# Side-chain chemistry at a nanobody interface with a Xenorhabdus toxin

This site on a Xenorhabdus toxin posed a mixed chemical problem. Its helices and loops placed hydrophobic side chains beside charged groups and exposed backbone, so a binder had to cover the greasy surface without leaving polar atoms buried and unpaired. The binder was a nanobody (VHH) of 116 residues.

Target sequence: MTRLLTKLKVKVLIFILMTFSHFSHSISDKIELIDLIGLKLSQSNGVGTIEACRKWNLNTDDIYKIFKISNKYEYNPHREFDYAPCDMEGKVSLNGEIWNFYINGGGITILKKNNDTIYLGCNSKECDPFFLFPFDDTNL

Starting nanobody: EVQLVESGGGLVQPGRSLTLSCAASGFTARRSTIGWYRQAPGKQRELVAAIFGRLAVYADSVKGRFTISRDNAKNSIYLQMNSLRPEDTALYYCAAEIPGSPNIYWGQGTQVTVSS

Modelled complex:
């Protein structure tokens, strides 16, 4: 599983380079899931929303895919994504360094290490299996 | 203004089916949880089924018998109720749970009575 993502590092690097500025080393070279802490619910106004968030599930392969296909942003792209009151949290190693990840059900992922922050957003049709809202398709 | 208008209630015999409809307007349905609650006489209102994004959830008492669906083109949600039982007798409310709002928005309700 980790080896498959590692074997694709050149292709993932090419994809990420198309979306990232050249601030940092590529986060796609070596990606290893360290810990999947699990679902975190934020405050919600209703039982229906809470129960729906509890059905939202991401396995290890889903999380690797999200990291591979998401675009990097230089800012928190909260205006470009729908917010969900549920996040999937855990830890990931990027090129040997441990980051905390926070994957929001609406498509934004935040990675944090000390004072460093990486913003990712999954905004393509390929993202649909992983998130609560369909890719921004006006037909829906 | 948020509006939810239910229809499709009625009197039916046990084992029969009904479809409830809820026409919604005045909010962005895409990010909202929309669903059905019911309240039987002398009981508290309870969640029956809801849709949030691509996910549907159901109360244990209705799983396998009830199906919720959404038609975005009509801004409507539906509750297909199969194999109805007397204990399903209740006033059924459509409700919207809008992210960031402290309010749950309710329709007027539609009565479902399951009786021999």
């Amino acid at each position: 599983m980790t080896r498959l993502l590692t074997k694709l590092k050149v292709k993932v690097l090419i994809f990420i380079l198309m979306t990232f500025s050249h601030f940092s080393h590529s986060i796609s070279d070596k990606i290893e899931l360290i810990d999947l802490i699990g679902l975190k619910l934020s405050q919600s106004n209703g039982v229906g929303t809470i129960e729906a968030c509890r059905k939202w599930n991401l396995n290890t392969d889903d999380i690797y895919k999200i990291f591979k296909i998401s675009n990097k942003y230089e800012y928190n792209p909260h205006r470009e994504f729908d917010y969900a009151p549920c996040d999937m949290e855990g830890k990931v190693s990027l090129n040997g360094e441990i980051w905390n990840f926070y994957i929001n059900g609406g498509g934004i992922t935040i990675l944090k290490k000390n004072n460093d922050t990486i913003y990712l957003g999954c905004n393509s049709k390929e993202c649909d299996p992983f998130f609560l809202f369909p890719f921004d398709d006006t037909n829906l | 203004e948020v509006q939810l208008v239910e229809s499709g209630g009625g009197l039916v015999q046990p084992g029969r089916s009904l479809t409830l409809s809820c026409a919604a307007s005045g909010f962005t349905a895409r990010r909202s949880t929309i669903g059905w609650y019911r309240q039987a006489p002398g009981k508290q209102r309870e969640l029956v089924a809801a849709i949030f994004g691509r996910l549907a959830v159901y109360a244990d008492s209705v799983k396998g018998r009830f199906t919720i669906s959404r038609d975005n083109a009509k801004n409507s949600i539906y509750l297909q109720m199969n194999s109805l039982r007397p204990e399903d007798t209740a006033l059924y409310y459509c409700a919207a749970e809008i992210p960031g709002s402290p309010n749950i928005y309710w329709g007027q309700g539609t009565q479902v009575t399951v009786s021999s």

All structures and binding outcomes came from computed models of the complex, and none was measured. Each variant was compared with the parent sequence, meaning the best design up to that point. Mutations always refer to the binder, and numbering runs sequentially along each chain instead of following an antibody scheme.

## Variant 1: R31I

Binder R31, in CDR1, lay against target D82 and formed a salt bridge with it. R31I lowered predicted affinity and was set aside. The isoleucine touched target L140 instead, and binder R54 and E97 each lost a hydrogen bond to the target backbone. In this sequence, the new hydrophobic contact apparently did not repay those losses.

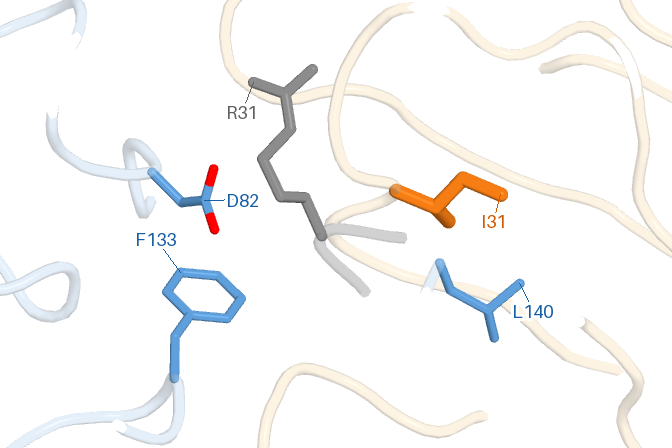
R31I near target D82, F133 and L140, with the old side chain gray, the new one orange and target residues blue. In every panel, a dashed line is a polar contact in that particular model; some don't hold up in repeat predictions, and the text doesn't count them.

## Variant 2: R30W

Binder R30 formed a salt bridge with target D82 and a hydrogen bond to the backbone of target P134. With R30W, modelled binding was level with the parent sequence, which was retained. Tryptophan only grazed target F133 and N139, suggesting that the arginine's polar contacts had contributed little net benefit.

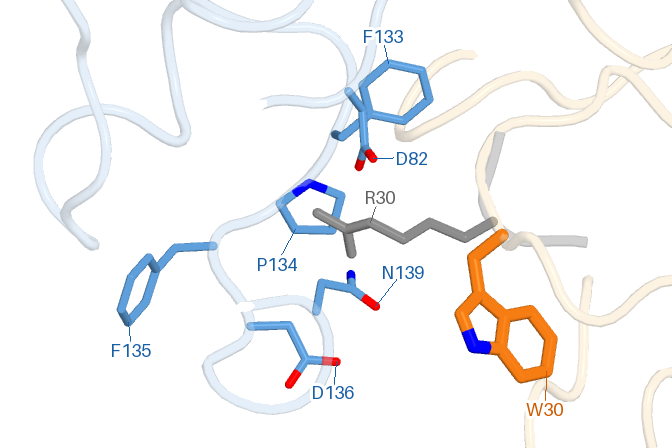
R30W beside target D82, F133, P134 and N139.

## Variant 3: T33S and V57I

Binder T33 rested on target G48 and T49 and hydrogen-bonded to the latter, while binder V57 met the target helix at E51, A52 and K55. The pair T33S and V57I was predicted to be severely detrimental and was dropped. No reliable binding pose emerged. Removing one methyl group or adding the other may have spoiled a close fit, but neither mutation was isolated.

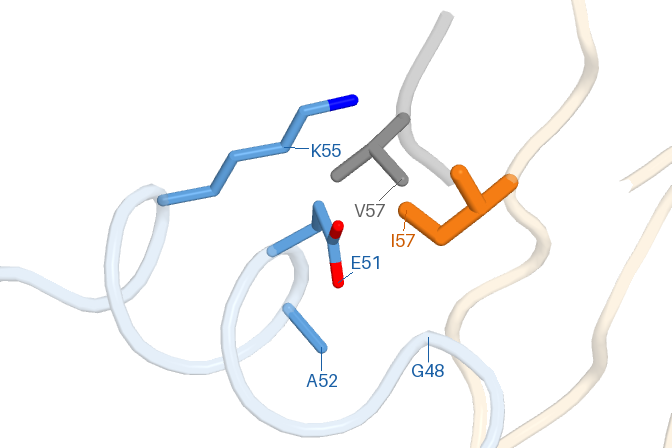
V57I with target G48, E51, A52 and K55.

## Variant 4: E97M

Binder E97, in CDR3, lay over target G46 and G48, hydrogen-bonding to target T49 and to the backbone of G48 and T49. Owing to E97M, the modelled complex weakened sharply, and the parent sequence stayed. The variant could not be placed with confidence. Methionine has similar reach but no carboxylate, so the loss of hydrogen-bond acceptors was the likely cause.

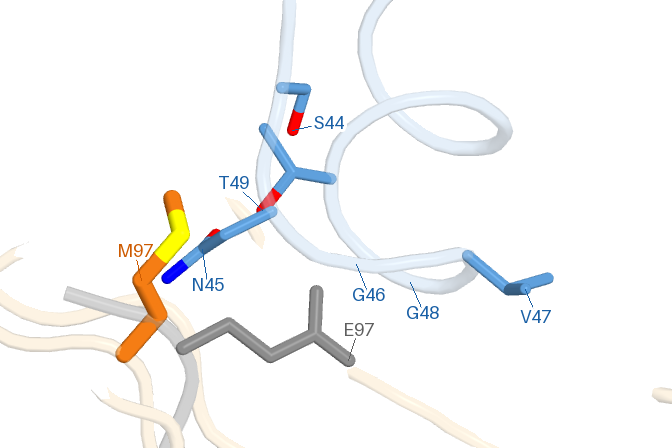
E97M laid onto the earlier design's pose, beside target S44 through T49.

## Variant 5: V57N and E97Q

V57N put an amide where binder V57 touched the target helix, and E97Q neutralized the glutamate bonded to target G48 and T49. After both mutations, the binder was expected to bind far more loosely, and neither was kept. Its pose was uncertain. Lost hydrophobic contact, lost charge or both could have been responsible.

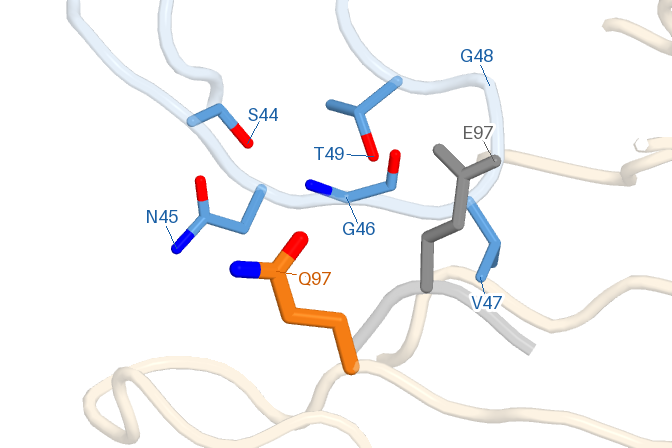
E97Q with target S44 through T49.

## Variant 6: F52L

Binder F52, in CDR2, occupied a hydrophobic patch formed by target A52, P85, L132 and F133. F52L raised predicted affinity and entered the parent sequence. Leucine reached the same residues, while binder E97 exchanged a hydrogen bond to the backbone of target T49 for one to that of N45. The smaller aliphatic side chain probably fitted the patch more comfortably than a rigid ring.

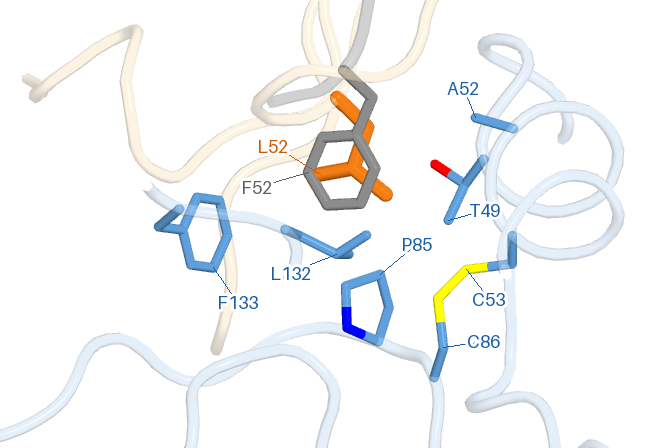
F52L among target A52, P85, L132 and F133.

## Variant 7: L55I

Binder L55 contacted target W56 and L132. With L55I, computed binding rose above that of the parent sequence, and the mutation was carried forward. Isoleucine kept both contacts and added target A52 and K55, while binder R54 reached target P129. Branching closer to the backbone seemed to suit the face of the helix.

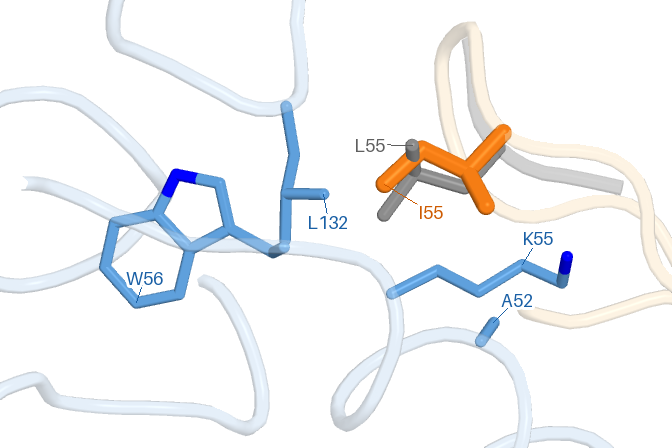
L55I against target A52, K55, W56 and L132.

## Variant 8: R30S

Binder R30 still paired with target D82. R30S was predicted to be inconsequential and was not adopted. Serine only brushed target F133, against which binder R31 now settled. As with tryptophan, the salt bridge from this position appeared dispensable.

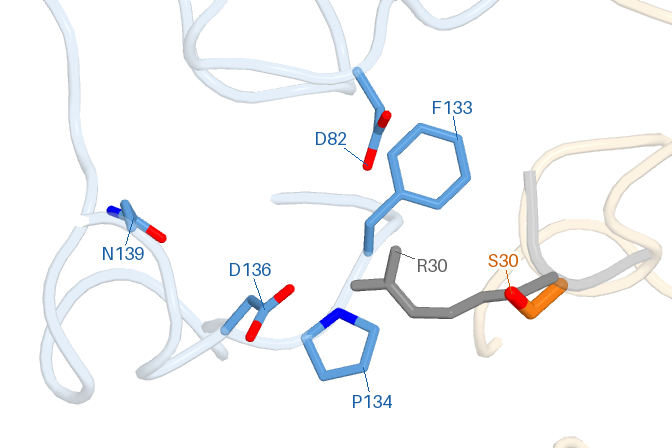
R30S near target D82, F133 and P134.

## Variant 9: I55V

Binder I55 touched target A52, K55, W56 and L132. I55V left the modelled complex about as stable as before, so isoleucine stayed. Valine lost target W56 but held the rest, suggesting that a shorter β-branched side chain supplied most of the useful packing.

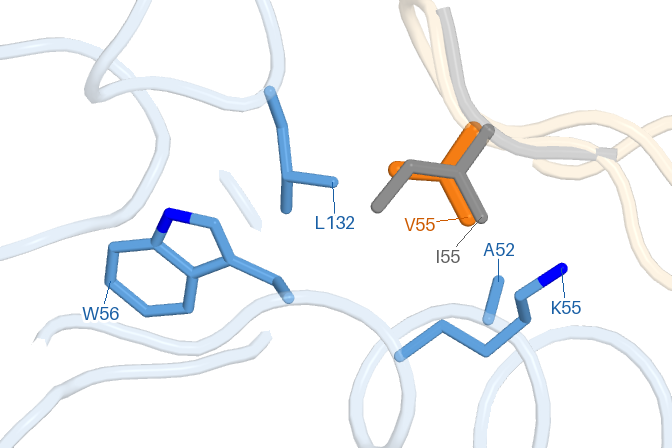
I55V with target A52, K55, W56 and L132.

## Variant 10: I104H

Binder I104, in CDR3, made only glancing contact with target G46. After I104H, the binder was expected to bind as before, and the parent sequence stood. Histidine skimmed target N45 and G46, so the position probably lay too near the edge for its chemistry to matter much.

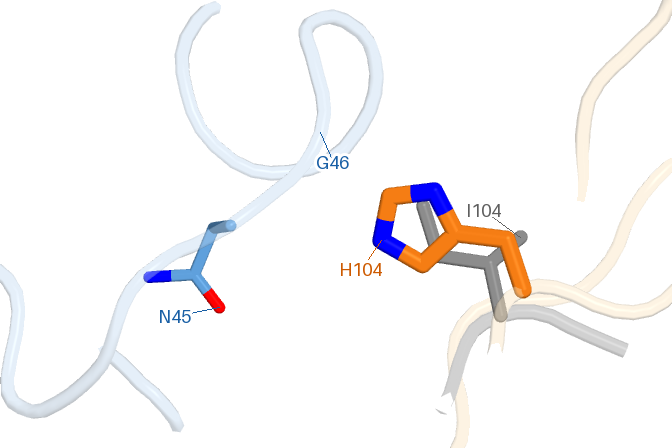
I104H near target N45 and G46.

## Variant 11: I55S and E97I

Binder I55 spanned the target helix and L132. Binder E97 lay against target N45 and G46, hydrogen-bonding to the G46 backbone and to T49. With I55S and E97I, predicted affinity fell steeply, and both were discarded.

Serine touched target A52 and bonded to its backbone but gave up the other contacts. Isoleucine met target N45, G46 and V47 without hydrogen bonds. Each position plausibly had the opposite polarity to what its surroundings favored, although their shares of the loss could not be separated.

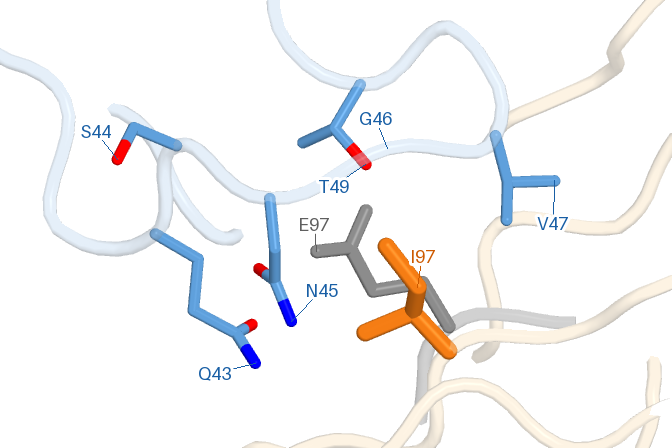
E97I beside target N45, G46, V47 and T49.

## Variant 12: R30Y and G53L

Binder R30 formed its salt bridge with target D82, and binder G53, in CDR2, sat just within reach of target L132 and F133. R30Y with G53L reduced modelled binding relative to the parent sequence, which was kept. Tyrosine found no lasting partner, while leucine pressed on target P134 and binder L52 lost target P85. The earlier tolerance at position 30 made crowding at 53 the likelier explanation, though G53L was not tested alone.

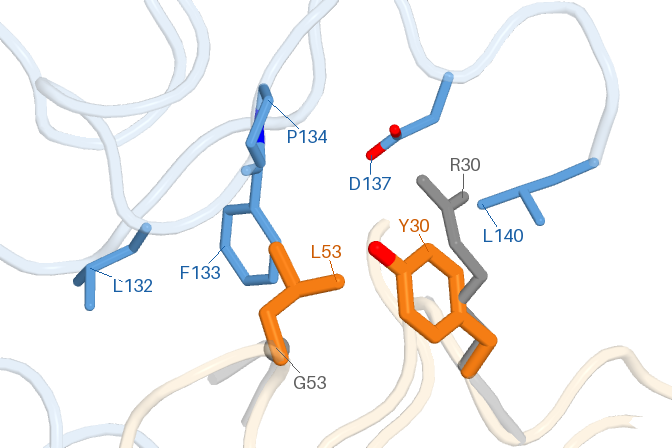
R30Y and G53L, with the old binder laid onto the new pose, near target L132, F133, P134, D137 and L140.

## Variant 13: A29F and R31I

Binder A29 had no persistent target contact, and binder R31 lay against target D82 in a salt bridge. Together, A29F and R31I were predicted to be beneficial, and both joined the parent sequence.

Isoleucine packed against target D82 and F133, whereas phenylalanine made no stable contact. Binder A56 gained a backbone hydrogen bond to target K55, and binder R70 reached target L140. Since R31I alone had fared worse in the starting sequence, its effect probably depended on context. F29 may have reshaped CDR1, or the intervening CDR2 mutations may have changed the fit; the contacts did not settle this.

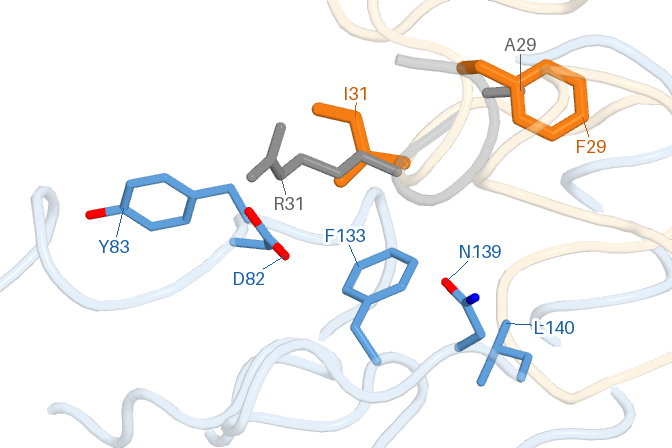
R31I and A29F with target D82, Y83, F133, N139 and L140.

## Variant 14: G53E

Binder G53 lightly touched target L132, F133 and L140. Owing to G53E, the computed complex weakened, so glycine stayed. Glutamate packed against target L132, F133 and P134, but the backbone-to-backbone hydrogen bond between binder R54 and target L132 disappeared, as did the contact of binder I55 with target W56. The added side chain may have pushed the loops out of register.

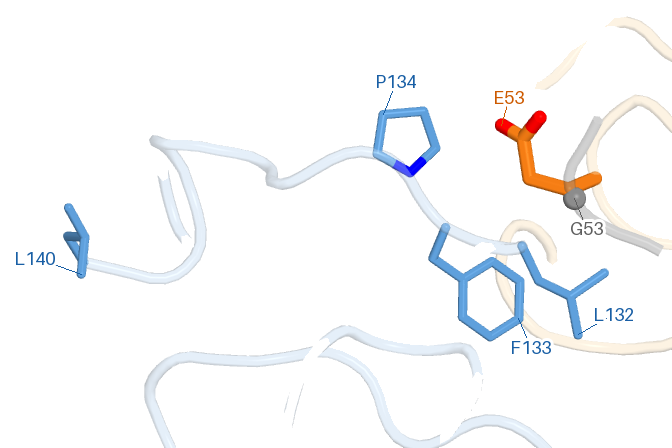
G53E against target L132, F133, P134 and L140.

## Variant 15: I104T

Binder I104 still only grazed target G46. After I104T, expected binding was essentially unchanged, and the mutation was left out. Threonine had no consistent target contact, which, like the histidine result, pointed to a peripheral position.

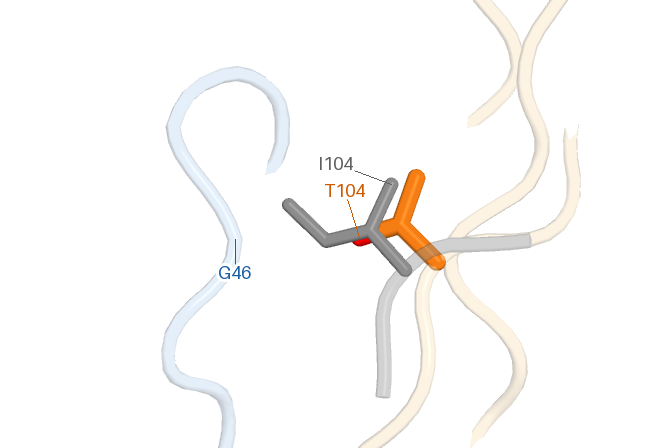
I104T near target G46.

## Variant 16: I55P and S101M

Binder I55 covered target A52, K55, W56 and L132, while binder S101, in CDR3, scarcely reached target S44. I55P with S101M brought a large drop in predicted affinity and was rejected. Proline kept only target K55, binder A56 lost its backbone hydrogen bond to that lysine, and binder K63 came close to its like charge. Methionine made no lasting contact. Proline's effect on CDR2 packing and shape was the more plausible cause, but the pair did not isolate it.

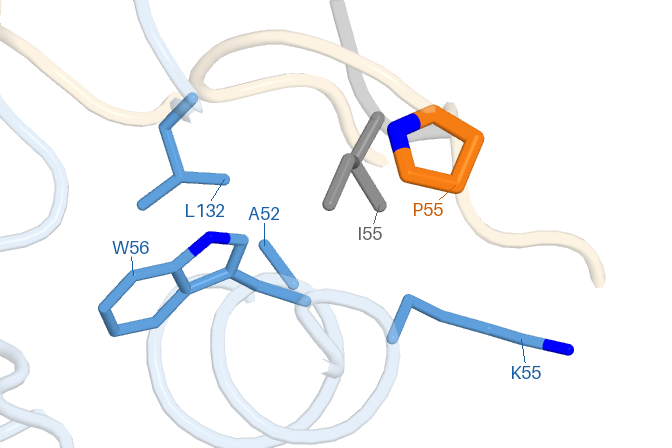
I55P with target A52, K55, W56 and L132.

## Variant 17: S101N

Binder S101 had only its marginal contact with target S44. With S101N, modelled binding stayed flat, and the parent sequence was unchanged. Asparagine found no regular partner on the target, so there was apparently little to gain or lose.

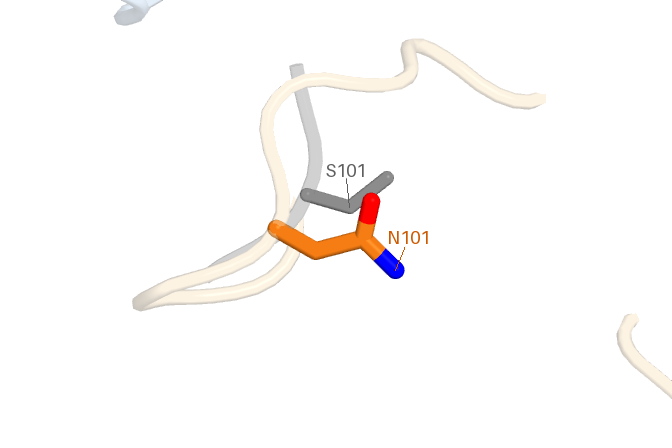
S101N, with no target residue close enough to be drawn.

## Variant 18: G53Y

Binder G53 sat at the fringe of target L132, F133 and L140. G53Y was predicted to be detrimental and was not kept. Tyrosine lay on target F133 and P134, but target L132 lost both its packing with binder L52 and its backbone hydrogen bond with binder R54. As in the leucine and glutamate variants, bulk here seemed to make contacts at the expense of neighboring residues.

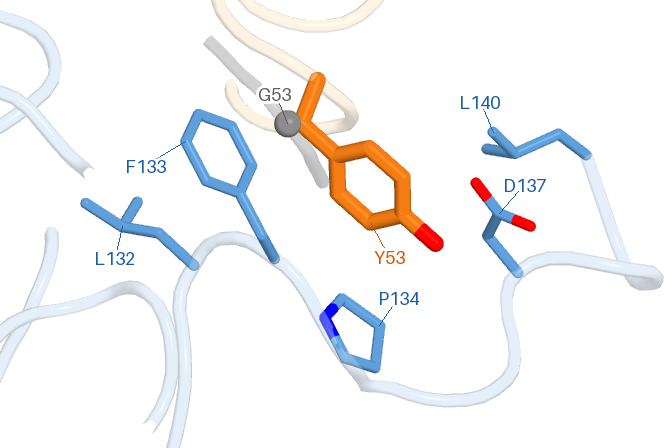
G53Y beside target L132, F133, P134, D137 and L140.

## The best design and what the target favored

The best design was variant 13, which carried A29F, R31I, F52L and L55I. Its predicted binding ranked far above that of the start, and its interface was modelled with confidence.

Final nanobody: EVQLVESGGGLVQPGRSLTLSCAASGFTFRISTIGWYRQAPGKQRELVAAILGRIAVYADSVKGRFTISRDNAKNSIYLQMNSLRPEDTALYYCAAEIPGSPNIYWGQGTQVTVSS

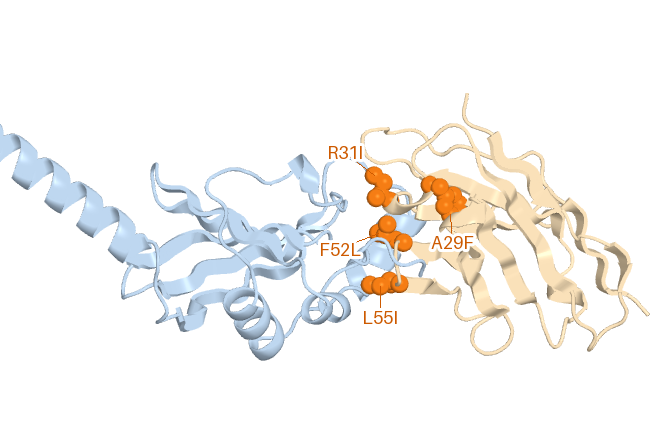
The whole final complex, with the target pale blue, the binder pale orange and side chains that differ from the start as orange spheres.

The predictions favored compact aliphatic side chains at the center of the interface. Leucine at binder position 52 suited the patch of target A52, P85, L132 and F133, and isoleucine or valine at binder position 55 linked the target helix to L132. Between them, glycine was preferred at 53, probably because it let binder L52 pack fully and binder R54 pair with the target backbone.

On the polar side, the models favored binder E97, whose carboxylate could accept hydrogen bonds from target T49 and the backbone around G46 and G48. Every variant that replaced it fared far worse. Binder T33 and V57 were best retained against the target helix, although that evidence came only from double mutations. In CDR1, I31 against target D82 and F133 was favored alongside F29 and the revised CDR2, but not alone in the starting sequence.

Binder positions 30, 101 and 104 tolerated the single substitutions tried, with no predicted gain. The predictions argued against hydrophobic replacements for E97, bulky side chains at binder position 53 and, less directly, serine or proline at binder position 55.